The target is a CUB domain of human cubilin, the receptor that takes up intrinsic factor-bound vitamin B12 in the intestine. The site combines several strands with neighboring loops and offers both nonpolar side chains and hydrogen-bonding groups.

Target sequence: CGGHILTSSFDTVSSPRFPANYPNNQNCSWIIQAQPPLNHITLSFTHFELERSTTCARDFVEILDGGHEDAPLRGRYCGTDMPHPITSFSSALTLRFVSDSSISAGGFHTTVTAS

Starting antibody Fv: VH: QVQLQQSGADLVRPGASVKLSCTASGFSLTTDDIHWVKQRPEQGLEWIGRIFARIGLSKYAPKFQDKATLTADTSSNTAYLQLSSLTSEDTAVYYCGRMGPSQSWGQGTTLTVSS VL: DIVMTQSQKLMSTSVGDRVSITCKASQIVNDLIAWYQQKPGQSPKPLIYLASYRLTGVPDRFTGSGSGTDFTLTINNVQSDDLADYFCLQVLSLADTFGAGTKLELK

Backbone model:
């Protein structure tokens, strides 16, 4: 799971096995890059259901502004609190999905647009 | 540790061309775009353009469209700025960097164009 | 091209003061602006992105505000280490553009 996505207009990203429940012990990372001359990536979630935990320490989606390891954190989400649409400042976003050893849920589905 | 190391100062004659380098360590150039910025002595910052090294595509500010050429060599993890038909207006410090939320900027290369 | 106007070229202040540096875009740029600090002989250092988000390691006394076309960098409790040039940058459209800069100096 994970990888590099070069987006020229529209793409989607989903949890593994979506729309089925996601597997345990996942650590997926997608680097989503806007294809030039486009400058920004917007994520718009259409489904979001992860195991809820305090500070989203167990199962979570984490969004970073940029494609590198030290990109600034934009947000970290779990439970059913669907993220509002997120537009990158840089030309890329990183979407990380982590699940622990137990308890899974319906996962997530997001649209990806470049602008 | 993330670093961008730029080539050393250069002194060139009008009409010549020059190629400035920017070598990344601690991260891959394929994970984000590399930006180039010009600063004339005691003047502000001018954005030259950016390159998406993974696919070799570049975008330029209109002022630099016919002056600058951005390239990259992913095998050596190095980005390049080539400046052509040099004039005294090209005398400046040139910076490479990961712009926006990223904190990685090169130390700058001083270019002097003198008759 | 989107022009970013920093109307004050030079601002004089005292340690401990509150300073506001402004930047106006020639068209709506939403929140796609950043603020940079540059000290003499140094590379530019990003402070704020998305109009109001501080980068890691930037002191809390730096705050960004505004949206659309009018943006402000506020420095509370100015320190001598804050004496520098400050630039805004827009990244909305095809070519990024910087403001001309505002120099902050001691009275």
């Amino acid at each position: 799971c994970g990888g590099h996505i070069l987006t020229s207009s529209f793409d989607t990203v989903s949890s593994p096995r979506f729309p089925a429940n996601y597997p345990n012990n996942q650590n997926c990372s997608w680097i989503i890059q806007a294809q030039p001359p486009l400058n920004h990536i917007t994520l718009s979630f259409t489904h979001f259901e992860l195991e809820r935990s305090t500070t989203c320490a167990r199962d979570f989606v984490e969004i970073l502004d940029g494609g590198h390891e030290d990109a600034p954190l934009r947000g970290r989400y779990c439970g059913t609190d669907m993220p509002h649409p997120i537009t990158s400042f840089s030309s890329a976003l990183t979407l990380r999905f982590v699940s622990d050893s137990s308890i899974s849920a319906g996962g997530f589905h997001t649209t990806v647009t470049a602008s | 540790q993330v670093q961008l190391q730029q080539s050393g100062a250069d002194l060139v004659r009008p009409g010549a061309s020059v190629k400035l380098s920017c070598t990344a360590s601690g991260f891959s150039l394929t994970t984000d775009d590399i930006h180039w910025v010009k600063q004339r002595p005691e003047q502000g910052l001018e954005w030259i353009g950016r390159i998406f090294a993974r696919i070799g595509l570049s975008k330029y500010a209109p002022k630099f469209q016919d002056k600058a050429t951005l390239t990259a060599d992913t095998s050596s993890n190095t980005a390049y700025l080539q400046l052509s038909s040099l004039t005294s207006e090209d005398t400046a410090v040139y910076y490479c960097g990961r712009m926006g939320p990223s904190q990685s900027w090169g130390q700058g290369t001083t270019l002097t164009v003198s008759s | 091209d989107i022009v970013m106007t920093q109307s004050q070229k030079l601002m004089s202040t005292s340690v401990g003061d509150r300073v506001s540096i402004t930047c106006k875009a020639s068209q709506i740029v939403n929140d796609l602006i950043a603020w940079y600090q540059q000290k003499p002989g140094q590379s530019p250092k990003p402070l704020i992105y998305l109009a109001s988000y501080r980068l890691t390691g930037v002191p809390d006394r730096f705050t960004g505000s505004g949206s659309g076309t009018d943006f402000t960098l506020t420095i509370n409790n100015v320190q001598s280490d804050d004496l520098a040039d400050y630039f805004c940058l827009q990244v909305l459209s095809l070519a990024d553009t910087f403001g001309a800069g505002t120099k902050l100096e001691l009275k």

Binder residues are labeled HC (heavy chain) or LC (light chain), and unlabeled residues belong to cubilin. Numbering is sequential along each chain and follows no antibody scheme. All structures and binding outcomes described here are predicted, and none is measured.

In the starting model, HC Pro101 and LC Leu32, LC Ala34, LC Tyr49, LC Leu50 and LC Val91 surround Phe89. HC Asp32 and HC Arg98 engage His68, while CDR-H2 reaches His4, Leu6, Pro36 and Asn39. Each step mutates the running best, initially this design, and is compared with it.

Step 1 puts asparagine in place of both HC Ser102, which grazes His68, and LC Ala34, which lies against Phe89. The calculation disfavors the pair, and it is dropped. The variant cannot be placed reliably on the target. A larger, polar side chain may fit poorly beside Phe89, but either mutation could be responsible.

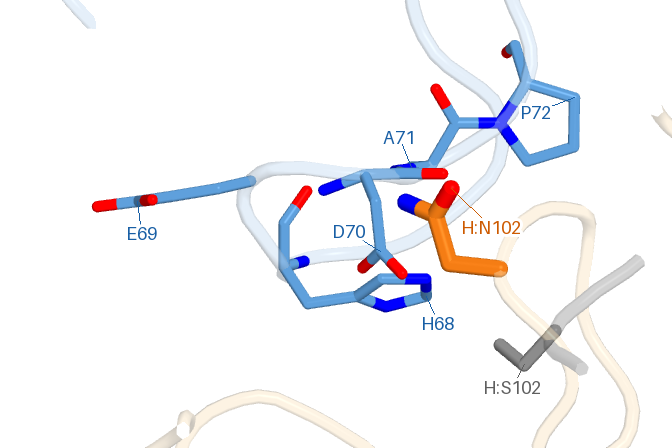
Asparagine (orange) in place of HC Ser102 (gray), overlaid on the earlier pose, with target residues His68 to Pro72 (blue). Throughout, dashed lines are the polar contacts of just the one model drawn; the discussion ignores those that don't recur across predictions.

Step 2 tests lysine in place of HC Arg98 and glutamine in place of LC Tyr49. The arginine hydrogen-bonds to His68 and forms a salt bridge with Asp70, and the tyrosine covers Pro72 and Phe89. This variant is disfavored and set aside. No dependable pose emerges. Lysine keeps the charge without the flat guanidinium group, and glutamine lacks an aromatic face, so either loss might matter.

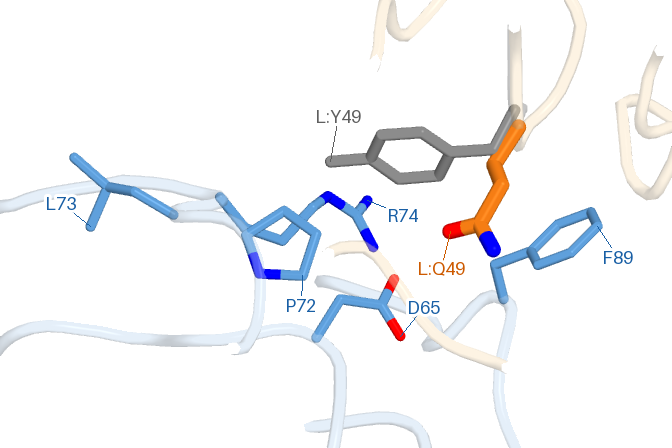
Glutamine in place of LC Tyr49, overlaid on the earlier pose near Pro72, Arg74 and Phe89.

Step 3 introduces tyrosine in place of HC Asp33, LC Ile33 and LC Ser93. These respectively hydrogen-bond to Ser91, brush Phe89 and bond through the backbone to Asn39. The combination is disfavored by the calculation and is not kept. Its placement is uncertain, and the added rings may crowd the interface or distort the loops.

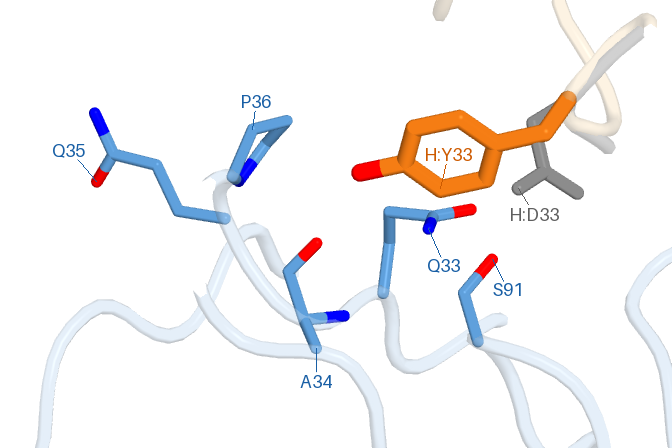
Tyrosine in place of HC Asp33, overlaid on the earlier pose near Gln33, Pro36 and Ser91.

Step 4 has a single mutation, asparagine in place of HC Asp32, a hydrogen-bond partner of His68. The calculation disfavors it, so aspartate stays. There is no trustworthy pose to inspect, but the similar shapes of the two side chains suggest that the carboxylate itself matters, through its charge or its ability to accept hydrogen bonds.

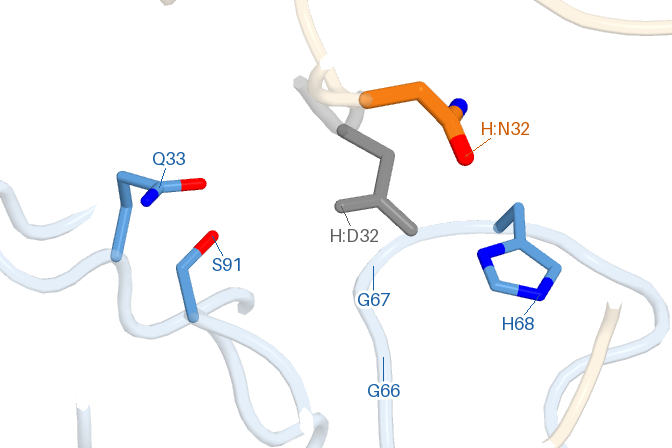
Asparagine in place of HC Asp32, with Gly66, Gly67 and His68.

Step 5 sets phenylalanine in place of HC Gly100, which scarcely reaches Phe89. The calculation is essentially indifferent, and the running best keeps glycine. The new ring does rest on Phe89, so added contact with this already surrounded residue appears insufficient by itself.

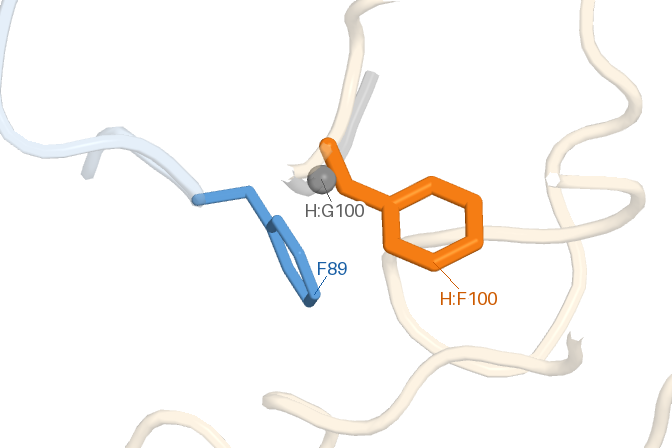
Phenylalanine in place of HC Gly100, beside Phe89.

Step 6 combines methionine in place of HC Thr31, in light contact with Gly67 and His68, with isoleucine in place of LC Leu32, which sits against His40 and Phe89. The pair is disfavored and discarded. Without a reliable pose the cause is unclear, although the longer methionine or the β-branched isoleucine could disturb the local fit.

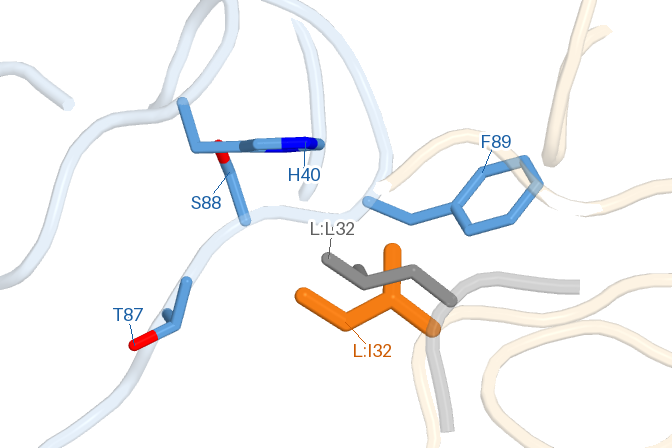
Isoleucine in place of LC Leu32, with His40 and Phe89.

Step 7 puts alanine in place of LC Leu94, which only skims Asn39. The mutation is favored by the calculation and enters the running best. Alanine makes slight contact with Pro37 and Asn39, while elsewhere HC Asp32 settles against His68. The local contacts explain little, but trimming a peripheral side chain may let the Fv seat better.

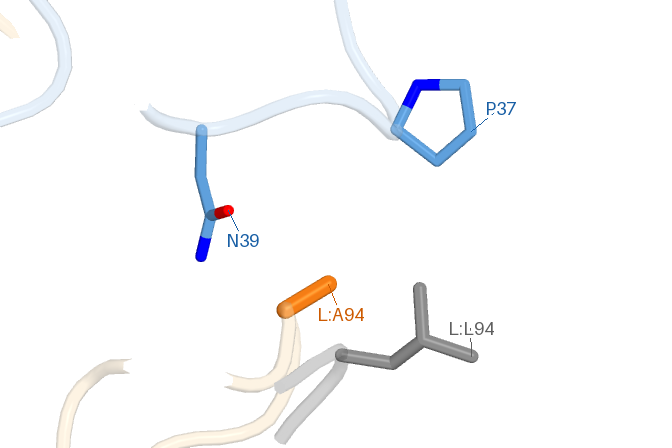
Alanine in place of LC Leu94, with Pro37 and Asn39.

Step 8 tests asparagine in place of HC Thr31, now resting on Gly67, and valine in place of HC Pro101, now against Asp65, Pro72 and Phe89. The calculation favors the pair, and both are carried forward. The asparagine's backbone hydrogen-bonds to Gln33, and valine retains Pro72 and Phe89, although LC Val91 loses its packing against His40. The gain could reflect the new bond or a less constrained CDR-H3 that keeps its nonpolar contacts.

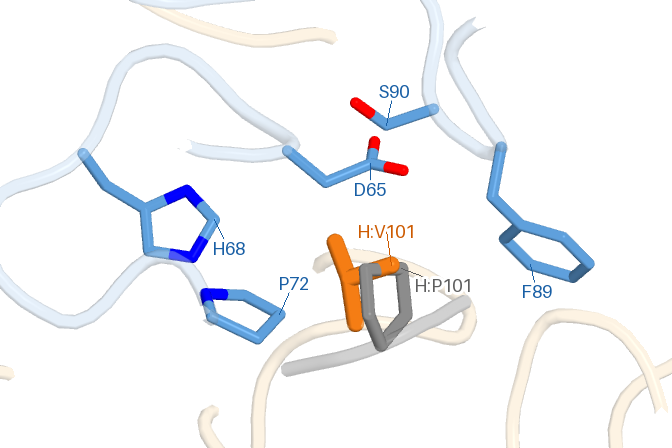
Valine in place of HC Pro101, with Asp65, Pro72 and Phe89.

Step 9 introduces threonine in place of HC Ser102, which now lies against His68, and asparagine in place of LC Leu92, whose backbone bonds to His40. The result is disfavored, and neither is retained. Threonine still contacts His68, but the asparagine only grazes His40. HC Lys59 gains packing and a hydrogen bond at Pro37, apparently without offsetting the cost.

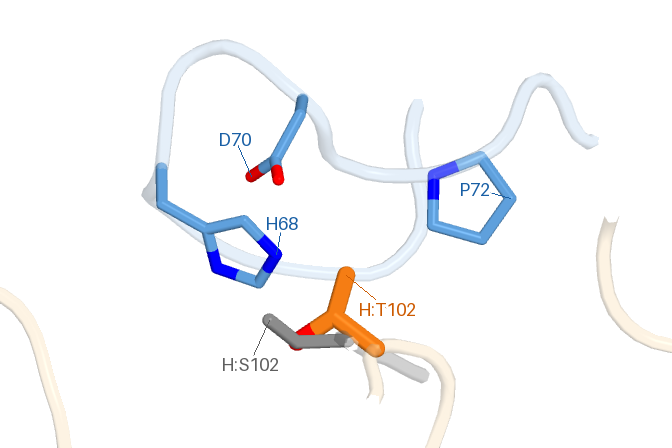
Threonine in place of HC Ser102, with His68, Asp70 and Pro72.

Step 10 isolates threonine in place of HC Ser102, the neighbor of His68. On its own the mutation is disfavored, so serine remains. The His68 contact persists and does not explain the result. Threonine could thus account for the previous outcome, and together with step 1 this suggests little room for anything larger than serine.

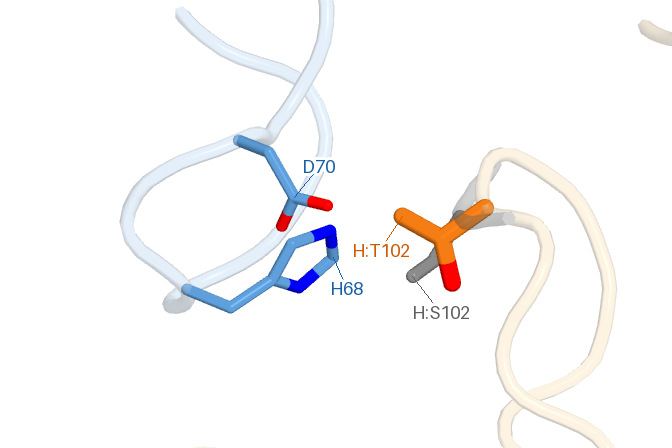
Threonine in place of HC Ser102, with His68 and Asp70.

Step 11 puts tyrosine in place of HC Ile55, which contacts Leu6 and Gln35, and alanine in place of HC Ser58, which has no consistent partner on the target. Favored by the calculation, this variant becomes the running best. Tyrosine lies across Leu6 and Gln33, while alanine remains unengaged. HC Leu57 now reaches Leu6, HC Lys59 hydrogen-bonds to Asn39 and HC Asp33 bonds to the Ser91 backbone, but HC Phe52 leaves Leu6 and Pro36. The broad ring plausibly suits this partly nonpolar strand surface, though alanine may also help shape the loop.

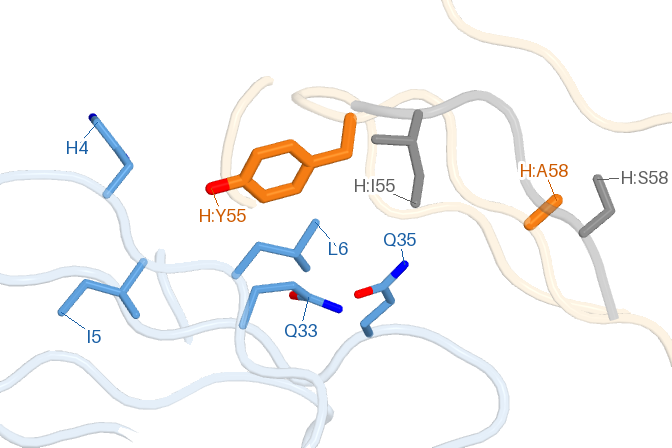
Tyrosine in place of HC Ile55 and alanine in place of HC Ser58, with Leu6, Gln33 and Gln35.

Step 12 combines lysine in place of HC Val101, leucine in place of LC Ile33 and glutamine in place of LC Leu92. In the current model the valine brushes Pro72, the isoleucine brushes Phe89, and the LC Leu92 backbone bonds to His40. The calculation shows no clear preference, leaving the running best unchanged. Lysine runs along Asp70, Ala71 and Pro72, with its backbone bonded to Asp70, while the new LC residues make only faint contacts. At Asn39, a bond from the LC Ser93 backbone appears and one from HC Arg50 disappears. Gains and losses may cancel.

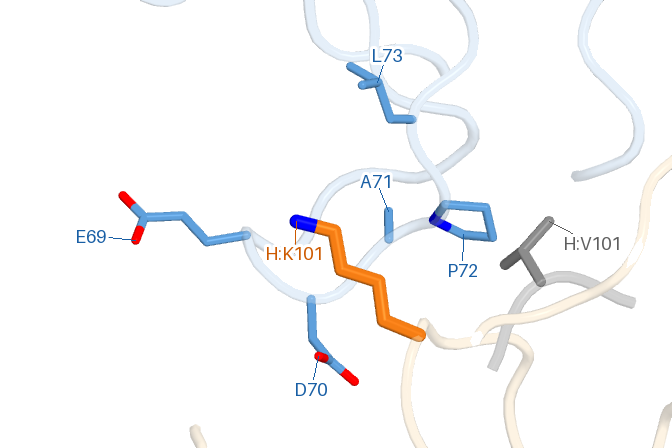
Lysine in place of HC Val101 near Asp70, Ala71 and Pro72, with the old binder overlaid on the new pose.

Step 13 tests methionine in place of HC Tyr55, phenylalanine in place of HC Val101 and glutamate in place of LC Val91. The tyrosine covers Leu6 and Gln33, HC Val101 skims Pro72, and LC Val91 contacts Phe89 while its backbone bonds to His40. The set is strongly disfavored and dropped. No convincing pose is found. Burying a carboxylate against Phe89 is a plausible penalty, though it cannot be separated from the HC mutations.

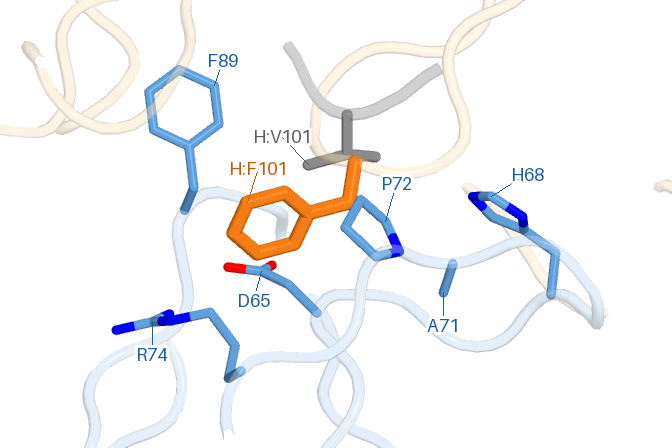
Phenylalanine in place of HC Val101, overlaid on the earlier pose near Pro72, Arg74 and Phe89.

Step 14 introduces asparagine in place of HC Tyr55, tyrosine in place of LC Ala34 and lysine in place of LC Leu92. The first of the old residues lies on Leu6 and Gln33, the second meets Phe89, and the third bonds through its backbone to His40. The calculation strongly disfavors the variant, and nothing is kept. Its position on cubilin is unresolved. Asparagine may leave Leu6 uncovered, and tyrosine may overfill the space beside Phe89.

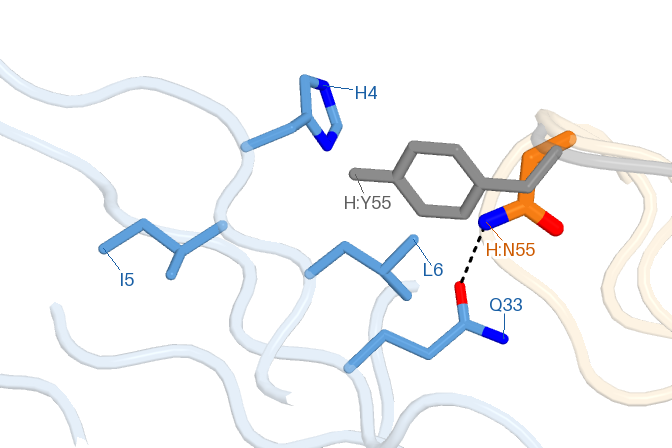
Asparagine in place of HC Tyr55, with His4, Ile5, Leu6 and Gln33.

Step 15 puts leucine in place of HC Phe52, asparagine in place of HC Met99 and isoleucine in place of LC Leu92. The phenylalanine rests on Gln33, the methionine grazes Phe89, and LC Leu92 has its backbone bond to His40. The combination is favored, and all three join the running best. HC Leu52 meets Pro36, HC Asn99 lightly touches Gly66, Gly67 and Ser90, and LC Ile92 only brushes Asn39 and His40. HC Asp32 gains a bond to the Gly67 backbone, HC Asp33 switches from the Ser91 backbone to Gln33, HC Leu57 reaches Gln35, and HC Arg50 loses its bond to Asn39. The benefit may come from a general resettling of the HC loops.

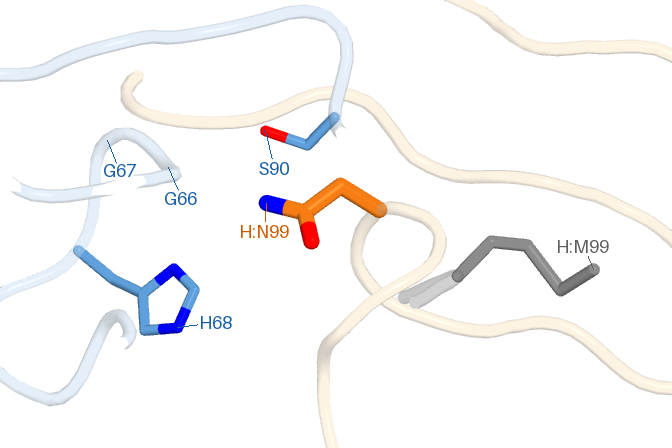
Asparagine in place of HC Met99 near Gly66, Gly67, His68 and Ser90, with the old binder overlaid on the new pose.

Step 16 tests arginine in place of HC Asp32 and serine in place of HC Arg54. The aspartate bonds to the backbone of Gly67 and His68 and to the His68 side chain, while HC Arg54 lies against His4 and hydrogen-bonds to it. This pair is heavily disfavored and is discarded. The new arginine contacts His68 and forms a salt bridge with Asp70, but serine finds no stable partner. Neighboring contacts also shift, with HC Asp33 releasing Gln33 and HC Arg50 regaining Asn39. The salt bridge seems a poor exchange for the lost hydrogen bonds and His4 contact, consistent with the preference for aspartate in step 4.

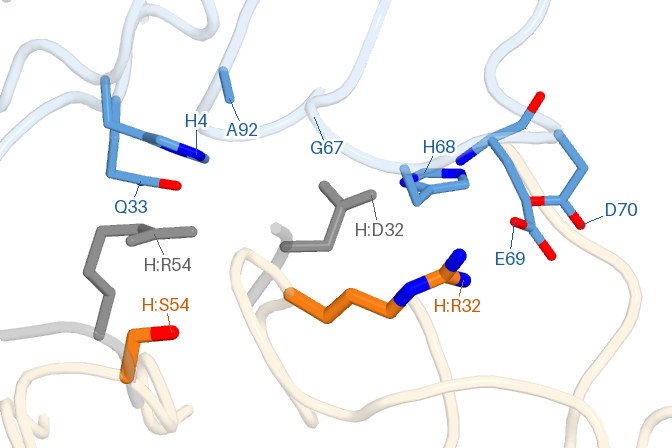
Arginine in place of HC Asp32 and serine in place of HC Arg54, with His4, Gly67, His68 and Asp70.

Step 17 sets threonine in place of HC Arg50, which bonds to the Leu38 backbone, and histidine in place of HC Gly100, currently without a steady contact. The calculation favors the pair, and both are adopted. Threonine has no regular partner on the target, while histidine rests on Phe89. HC Asn31 gains packing against Gly67, as do HC Leu52 and HC Tyr55 against Gln33, although the bonds from HC Asp33 to Gln33 and from HC Lys59 to the Pro37 backbone are lost. Because a ring at HC position 100 makes little difference in step 5, removing the long arginine may contribute, but neither mutation is tested alone.

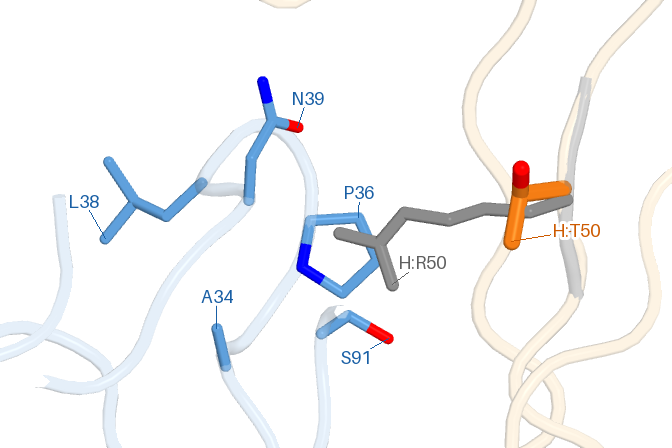
Threonine in place of HC Arg50, with Pro36, Leu38 and Asn39.

The design from step 17 is the overall best, strongly favored over the start and modeled with a confident interface. It carries HC Asn31, HC Thr50, HC Leu52, HC Tyr55, HC Ala58, HC Asn99, HC His100, HC Val101, LC Ile92 and LC Ala94.

Final sequence: VH: QVQLQQSGADLVRPGASVKLSCTASGFSLTNDDIHWVKQRPEQGLEWIGTILARYGLAKYAPKFQDKATLTADTSSNTAYLQLSSLTSEDTAVYYCGRNHVSQSWGQGTTLTVSS VL: DIVMTQSQKLMSTSVGDRVSITCKASQIVNDLIAWYQQKPGQSPKPLIYLASYRLTGVPDRFTGSGSGTDFTLTINNVQSDDLADYFCLQVISAADTFGAGTKLELK

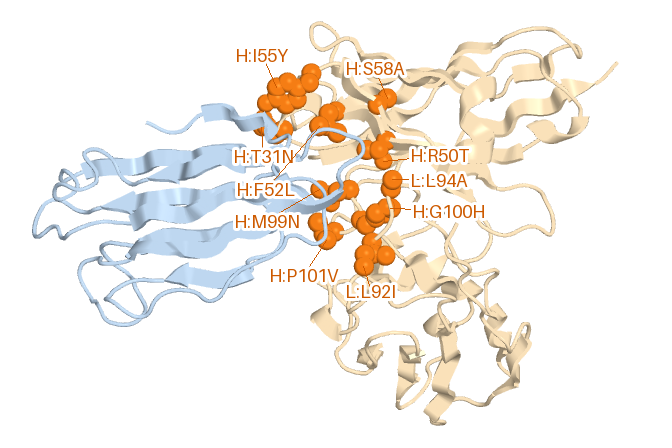
The final complex, with cubilin pale blue, the binder pale orange and side chains that differ from the start as orange spheres.

The predictions favor a binder that encloses Phe89 and nearby Pro72 in aliphatic and aromatic side chains. Here these are LC Leu32, the small LC Ala34, LC Tyr49, LC Leu50, LC Val91, HC His100 and HC Val101. The loop from Gly66 to Asp70 is best met by polar partners: a carboxylate at HC Asp32 for its backbone and His68, HC Arg98 for Asp70, HC Asn99 for His68, and a small serine at HC position 102. On the remaining surface, the favored design has HC Arg54 and HC Asn31 bonding to His4, an aromatic HC Tyr55 over Leu6 and Gln33, and HC Leu52 and HC Leu57 against Pro36. HC Asp33 bonds to Ser91, HC Lys59 to Asn39, and the CDR-L3 backbone to Asn39 and His40, with alanine preferred to leucine at LC position 94.

The clearest changes to avoid, each disfavored alone, are asparagine in place of HC Asp32 and threonine in place of HC Ser102. Enlarging LC Ala34, putting a charge at LC Val91, removing the ring of HC Tyr55 or LC Tyr49, and replacing HC Arg54 or HC Arg98 are also suspect, although they appear only in combinations. An added contact or salt bridge does not by itself ensure better predicted binding.